# A helical minibinder against cytochrome c oxidase assembly factor 8-like

The starting design was a 94-residue helical minibinder, modelled against cytochrome c oxidase assembly factor 8-like from Dysidea avara. No affinities were measured: every structure and outcome here is a computed prediction.

Target: MSFIARPLRGLNVKANGCVRYYRFLVGPPDPTSNIRPIKSEQPGSNELEERLVELRKQMYEMNHEFWKEQNTKYEKEKHEFIAQELKRKGQDGKTEARLNADELSPFYQSFLSKYFSIQFEYFKKWHRLNITYIVLSIRTSISNVFKYKRK

Starting binder: HSVADEIEYRIVLMLMNSILMMLMKKYMNSPKVAEKLLKINQILQRVDHEFESGEVDEEDDEEFFDLLDDDDLDDELADALRPLRRRSKRIVRS

Backbone model:
């Protein structure tokens, strides 16, 4: 059992490959991005909960689109690098031709350098949204407690 | 999922991503380290998006922790990561 996936243990996968994620129903992983798309959503029961649902949806969709694009670029550019290097070595068309780790190292370094700033700016935005979500989540929990006690 | 459990999860994930960004900035000109950092990033993003389903297997966890212990990383940052690794193992076993 992965520690990263532990909070999600116990979710049932429906017959159509969809699962529950918070107030969302998400579909099977996209073959390209390996990210589950949102299929439907449940509304919140009050104004603060509706803000949580909307913020959670915004964060999820933003994350889905960003990493779908990055993963697509990674796979495309890696494949192009390998093909170009095999052609340079005169080994294009061989069924067993591959690049070893040392031969791939320039690709990994180049990809990291090329996309670092884009990923860093994305992570800054992602962190700000996570902090906003955490604050809103605490406010919603406090508000719900006060409504219960006054009854 | 309690509200406290979700907040803890998000804080841990934010911390891991922050450490990863610091390492990527420090080692972006080191091809051997760049490969490892990209693999760590891919594992983190795959697991983050699939955490509702629990789709990550134990091999991914082992690969993730092995990458954190790699001798190619800055010893100072690797030492900073070590308590998080021990804390994460404690959470998994509970």
């Amino acid at each position: 059992m992965s520690f990263i996936a532990r909070p999600l243990r116990g979710l049932n996968v429906k017959a159509n490959g969809c699962v529950r994620y918070y107030r969302f129903l998400v579909g099977p992983p996209d073959p390209t991005s390996n990210i589950r798309p949102i299929k439907s959503e449940q509304p919140g029961s009050n104004e603060l909960e509706e803000r949580l649902v909307e913020l959670r949806k915004q964060m999820y969709e933003m994350n889905h689109e960003f990493w779908k694009e990055q993963n697509t670029k990674y796979e495309k550019e890696k494949h192009e690098f390998i093909a170009q290097e095999l052609k340079r070595k005169g080994q294009d068309g061989k069924t067993e031709a591959r690049l070893n780790a040392d031969e791939l190292s320039p690709f990994y370094q180049s990809f990291l350098s090329k996309y670092f700033s884009i990923q860093f700016e994305y992570f800054k935005k992602w962190h700000r949204l996570n902090i906003t979500y955490i604050v809103l989540s605490i406010r919603t929990s406090i508000s719900n407690v006060f409504k219960y006690k006054r009854k | 999922h309690s509200v406290a459990d979700e907040i803890e999860y998000r804080i841990v994930l934010m911390l891991m991503n922050s450490i990863l960004m610091m390492l990527m900035k420090k080692y972006m000109n080191s091809p051997k380290v760049a490969e490892k950092l990209l693999k760590i990033n891919q594992i983190l993003q795959r697991v983050d998006h699939e955490f509702e389903s629990g789709e990550v297997d134990e091999e991914d966890d082992e690969e993730f922790f092995d990458l954190l212990d790699d001798d190619d990383l800055d010893d100072e940052l690797a030492d900073a990561l070590r308590p998080l690794r021990r804390r994460s193992k404690r959470i998994v076993r509970s």

The binder's first helix lay along the target's helical surface from L112 to I138. Its second helix met target Y108, F111 and W67, then reached the region around Y21 and R36. Each candidate was built on the best design so far, called the template, and compared with it.

## Along the first two helices

E6R, R46K and E50H together left predicted binding about the same, and the template stayed. The binder gave up salt bridges from E6 to target R56 and from E50 to target R36, while the new R6 met target Y22 and K46 settled against target N34. Neither bridge appeared indispensable.

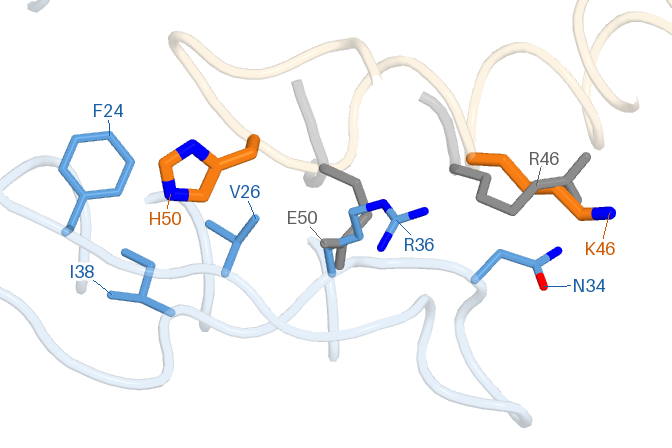
E50H and R46K near target N34 and R36, with the old binder overlaid on the new pose; old side chains are gray, new ones orange and target residues blue. In every panel, a dashed line is a polar contact in that particular model; some don't hold up in repeat predictions, and the text doesn't count them.

M14Y, N17F and H49T had no clear predicted effect and were not kept. Both new rings touched target F123, but both positions lost target W126, and position 14 also lost N130 and I131. T49 reached target R36. Added aromatic bulk seemed only to redistribute contacts.

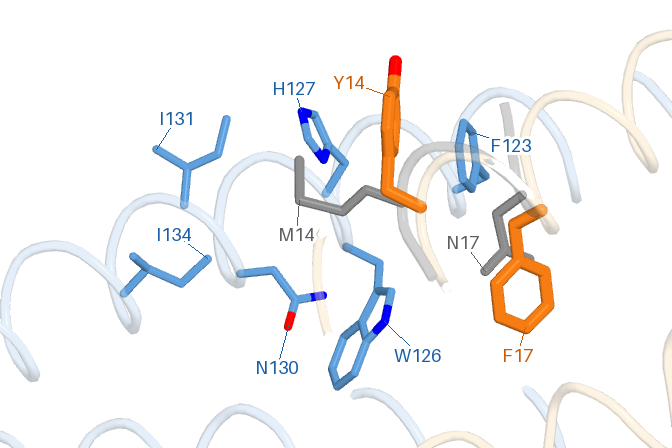
M14Y and N17F beside target F123, W126, H127 and I131.

N17V was predicted to stabilize the complex and became the template. Asparagine had lain against target F123 and W126; valine kept both and added H127. The pose shifted, bringing binder L20 against target F123 and L37 against L112. A compact nonpolar side chain probably suits this aromatic patch because it fills space without burying a polar amide.

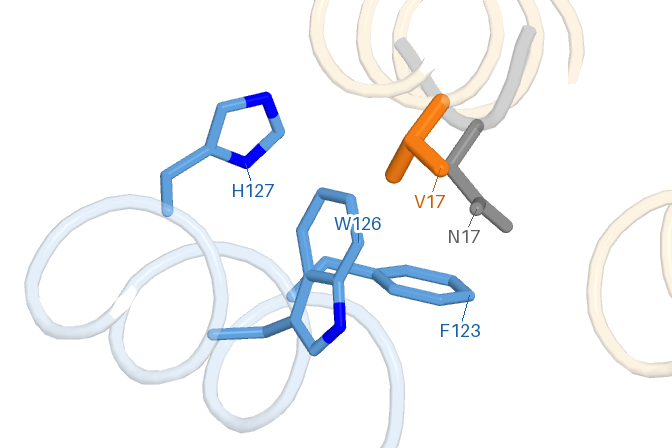
N17V among target F123, W126 and H127.

With M28I, the modelled interaction held steady, and methionine stayed. Isoleucine, in the loop between the helices, retained target L112 and F116 and the backbone hydrogen bond to Q109, although the bond to S113 became a simple contact. Either hydrophobic shape appeared acceptable.

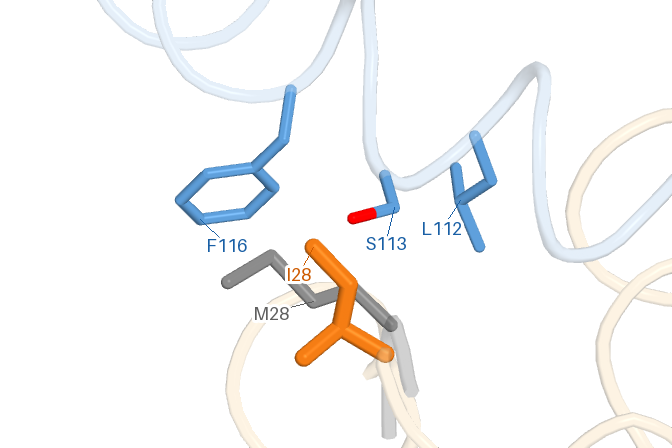
M28I next to target L112, S113 and F116.

## The aromatic face and the target's amino-terminal region

M21L, R46Q and D57W had a negative predicted effect and were dropped. Leucine touched target F120 and F123 as methionine had. Q46 moved from target A5 and R6 to N34, and W57 exchanged a salt bridge with target R6 for contacts with I4 and A5. The lost bridge or the accompanying shift in pose may have mattered.

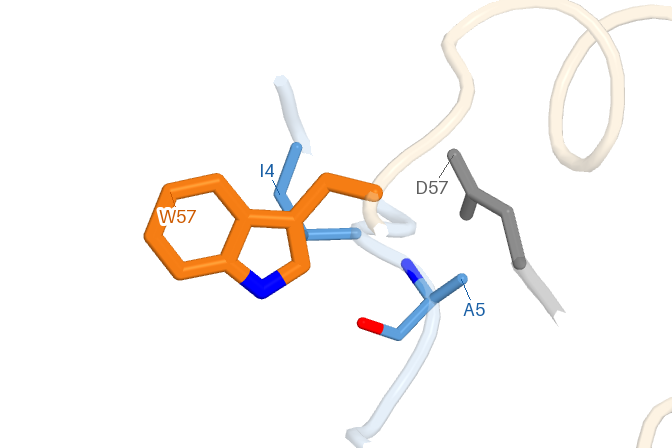
D57W near target I4 and A5, with the old binder overlaid on the new pose.

The candidate carrying R10K, M21V and Q45N was predicted to bind worse and was set aside. Lysine kept the hydrogen bond to target N130, and valine added target F116 to its aromatic neighbours. The shorter N45 lost glutamine's hydrogen bond to target W67, a plausible cost, though the pose also moved and no substitution was isolated.

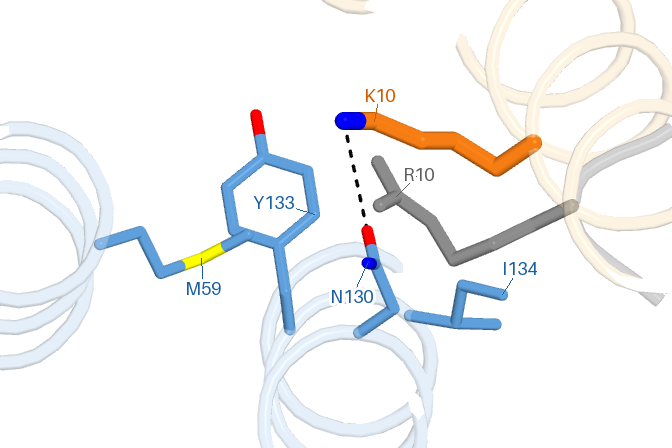
R10K beside target N130, Y133 and I134.

Q42N, E52I and E55L weakened the modelled interaction, so the template stood. Position 42 lost the target's first residues, M1 to F3, and I52 found no lasting partner. L55 left target R9 for L8, L11 and V26. That hydrophobic gain came with a shifted pose, in which binder L20 and L37 lost their contacts.

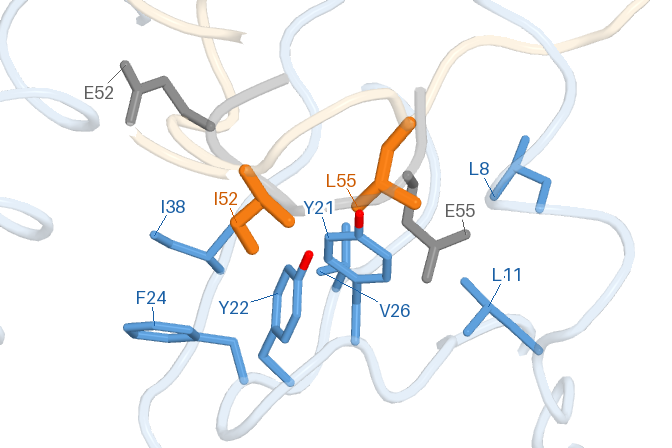
E55L and E52I near target L8, L11, Y21 and V26, with the old binder overlaid on the new pose.

## The loop between the helices

V3I, P31E and D57S were predicted to destabilize the complex and were discarded. I3 gained target Y22 and S137, and E31 extended proline's contact with target Q109 to S105 and P106. S57 lost the salt bridge to target R6. Both replacements of D57 thus occurred in candidates predicted to be weaker, which suggested, without proving, that the bridge helped this template.

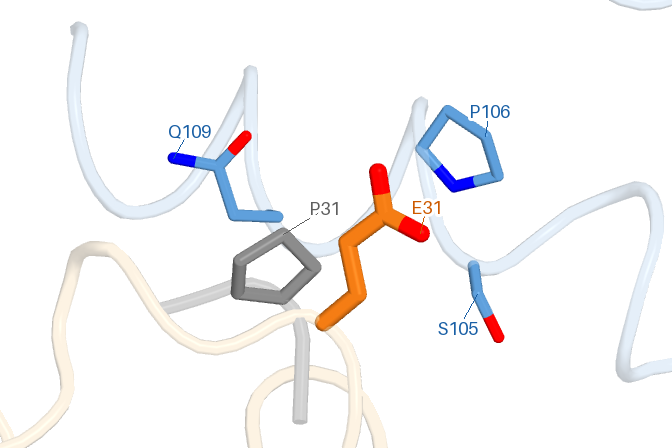
P31E by target S105, P106 and Q109.

For P31K, Q42A and P83A, the predicted effect was positive, and all three entered the template. Lysine reached target S105 and P106 as well as Q109. A42 gave up the target's amino terminus, while position 83 had no stable target contact before or after. In the shifted pose, binder E6 hydrogen-bonded to target Y133 and L38 met F111. Glutamate had made the same contacts at position 31, so the lysine's reach alone did not explain the gain.

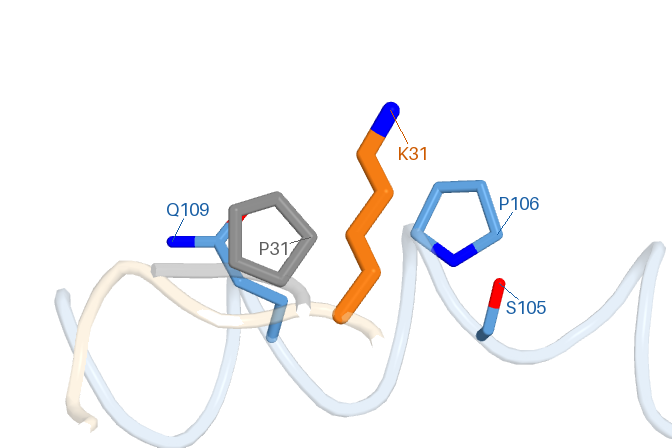
P31K by target S105, P106 and Q109.

## The target's long helical surface and its flanks

With R10W, K25Y and N41F, the modelled interaction became much weaker, and the candidate was rejected. Tryptophan still touched target N130 but lost arginine's hydrogen bond to it and the contacts with Y133 and I134. Y25 only grazed target F116, and F41 traded a hydrogen bond to target Q119 for contact with F123. Binder M24 and M28 left target L112, suggesting that the rings together had unseated the helix.

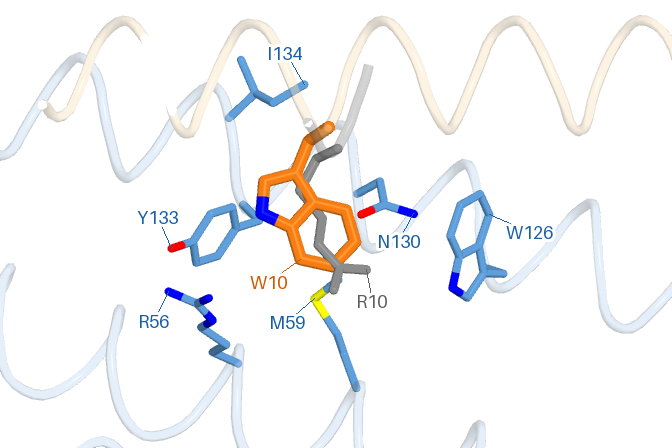
R10W near target W126, N130, Y133 and I134.

L20F made little predicted difference and was not adopted. Phenylalanine rested against target F123, which leucine had only brushed, but binder M28 lost target L112. Gains and losses may have cancelled.

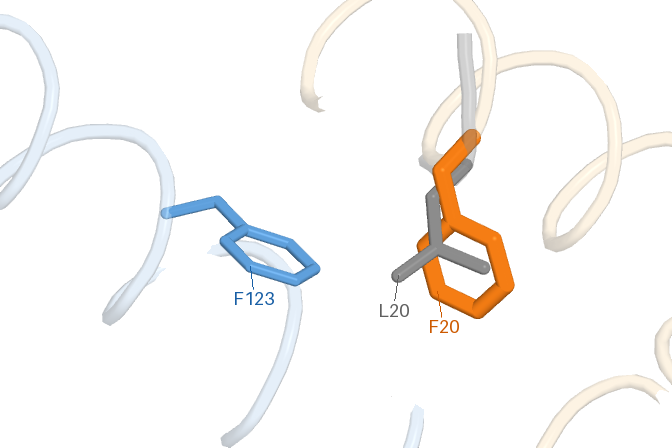
L20F against target F123.

The effect of I7V, R10N and E52M was predicted to be neutral, leaving the template in place. The smaller residues at 7 and 10 retained only target I134. M52 exchanged a salt bridge with target R56 for contacts with Y21 and V26, while binder E6 took up a bridge to R56, perhaps compensating.

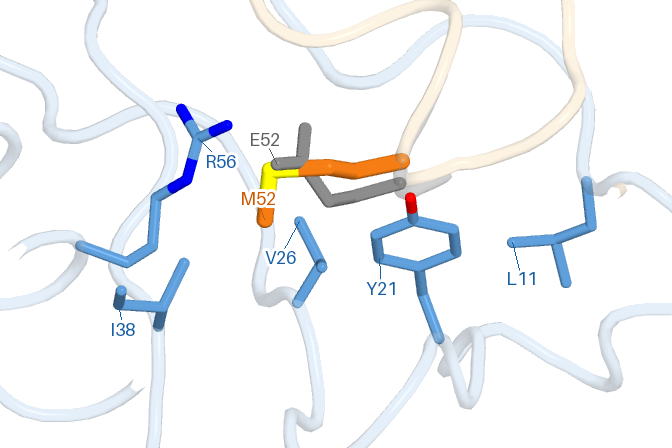
E52M among target Y21, V26, I38 and R56.

E6D, A34V and R46P were predicted to bind about as well as the template, which remained. Aspartate preserved the hydrogen bond to target Y133, and P46 drew back from target N34. V34 added target L112 to alanine's partners, Y108 and Q109, but binder L38 lost F111. There seemed to be room for valine, with no evident benefit.

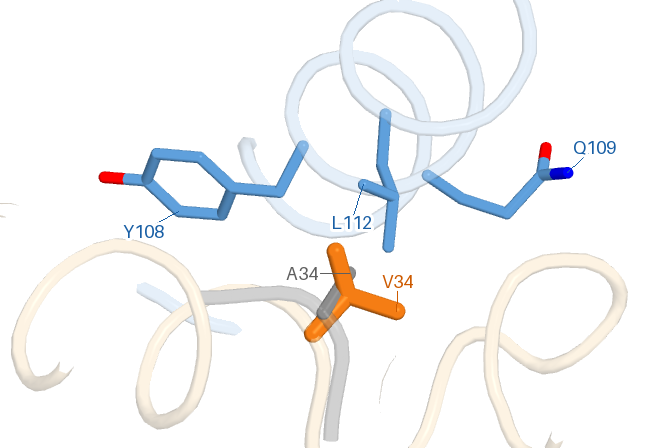
A34V beside target Y108, Q109 and L112.

R10M, N41F and E52I barely moved the prediction and were not carried forward. Methionine lay along target N130, Y133 and I134, losing arginine's hydrogen bond but also its like-charge approach to target R56. F41 touched target W67, Q119 and F123, and I52 met F24, V26, I38 and R56. Since N41F was tolerated here, the earlier large loss more likely involved R10W, K25Y or the combination.

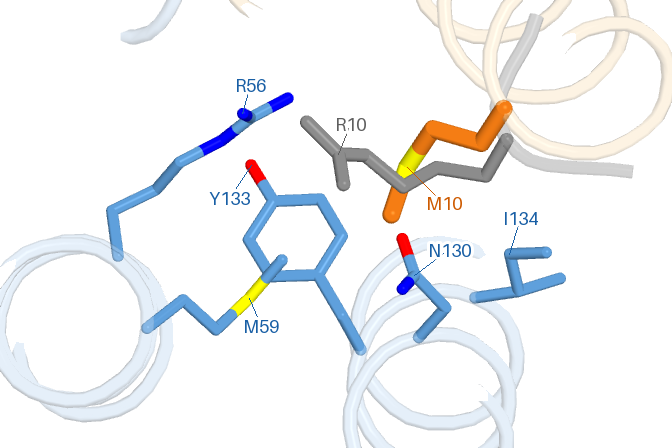
R10M near target R56, N130, Y133 and I134.

## The two ends of the first helix

K31P, N41Q and K89R produced no appreciable predicted change, and the template was retained. The restored proline lost target P106 but kept S105 and Q109. Q41 maintained the hydrogen bond to target Q119 and reached W67, and position 89 stayed off the interface. This cast further doubt on any special role for K31.

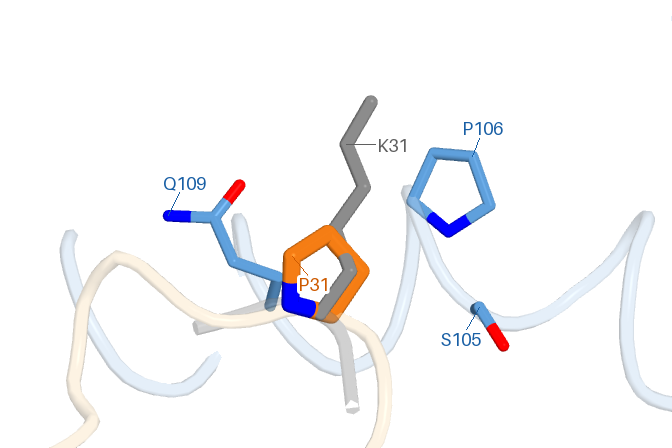
K31P by target S105, P106 and Q109.

S2T, E6Q and G54N strengthened the modelled interaction and formed the new template. T2, unlike serine, lightly touched the target loop around V19. Q6 lost its hydrogen bond to target Y133 but lay against both Y133 and Y21, while N54 had no persistent partner. Binder H1 and V3 gained backbone-to-backbone hydrogen bonds with target Y21 and V19, respectively. This strand-like pairing plausibly explained the gain, though no one substitution could be credited.

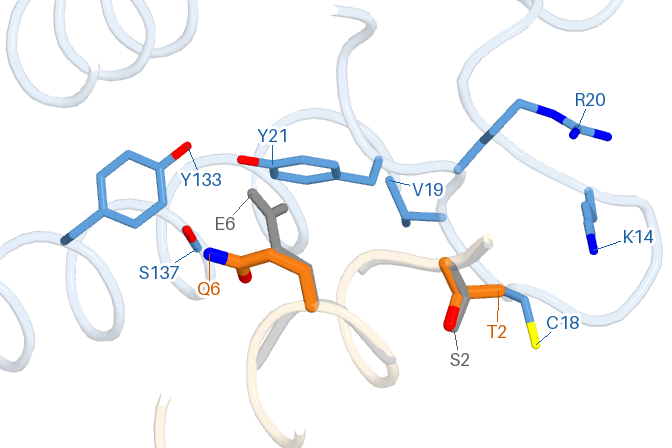
E6Q and S2T near target V19, R20, Y21 and Y133.

## Packing at H127 and W67

M14A left the predicted stability essentially unchanged, and methionine was kept. Alanine held only target W126, giving up H127, N130 and I131, while binder R10 made further contact with N130. The well-connected methionine apparently contributed less than its position suggested.

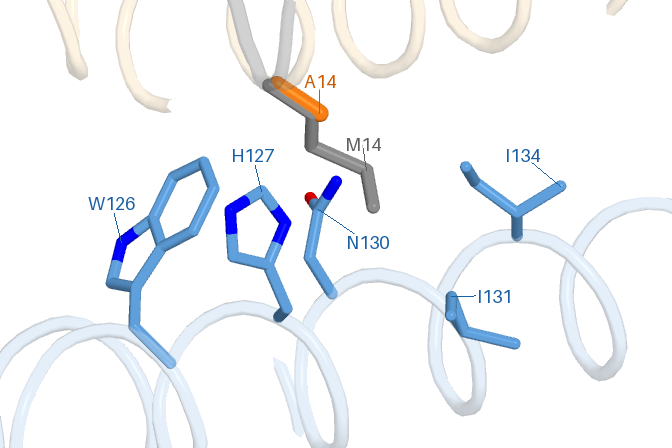
M14A facing target W126, H127, N130 and I131.

I7L, A34M and Q45E were predicted to destabilize the complex severely and were not kept. Leucine preserved contact with target I134 and I138, and M34 exchanged target Q109 for L112. E45 kept the hydrogen bond to target W67 but swapped F123 for I35. Elsewhere, binder V3 lost its packing with target V19 and S137, and M24 lost L112. Crowding at 34 or a charge beside W67 may have contributed, but the contacts did not account for so large a loss.

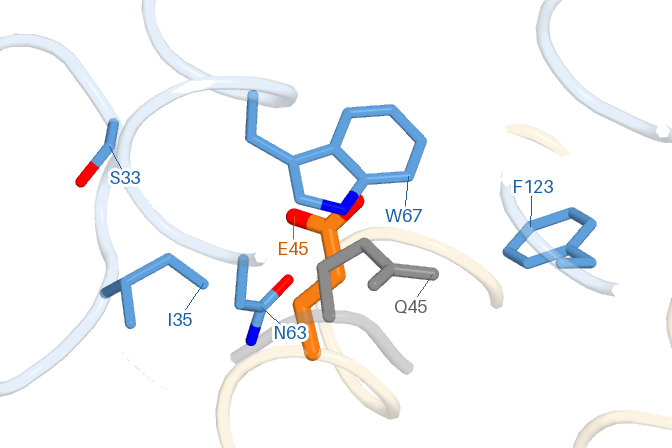
Q45E near target I35, W67 and F123.

## What the target wants from a binder

The best design carried S2T, E6Q, N17V, P31K, Q42A, G54N and P83A. It was predicted to bind far better than the start, with a confidently modelled interface.

Best binder: HTVADQIEYRIVLMLMVSILMMLMKKYMNSKKVAEKLLKINAILQRVDHEFESNEVDEEDDEEFFDLLDDDDLDDELADALRALRRRSKRIVRS

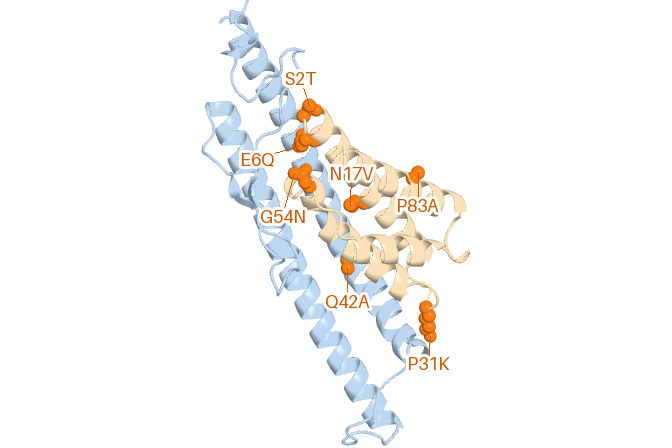
The whole complex, with the target pale blue, the binder pale orange and side chains that differ from the start as orange spheres.

The predictions favor a largely nonpolar first helix: binder I7 against target I134 and I138, V17 among F123, W126 and H127, M21 against F120 and F123, and M24 and M28 over F116. Small, hydrophobic valine at 17 was the only gain traced to a single substitution. On the second helix, they favor a small residue at 34 and leucine at 38 against target Y108, with glutamine at 45 hydrogen-bonding to W67. They also favor an amino terminus, here with T2 and Q6, whose backbone can pair with target V19 and Y21.

Binder positions 14, 20, 28, 31 and 41 tolerated alternatives, as did position 10 with methionine or asparagine. Acidic D48, E52 and E55 complemented target R56 and R36, although individual salt bridges often appeared replaceable. The predictions argue against combining large rings at 10, 25 and 41, and against combining leucine at 7, methionine at 34 and glutamate at 45. Replacing M21, Q45 or D57 also calls for caution, though that evidence came only from grouped substitutions.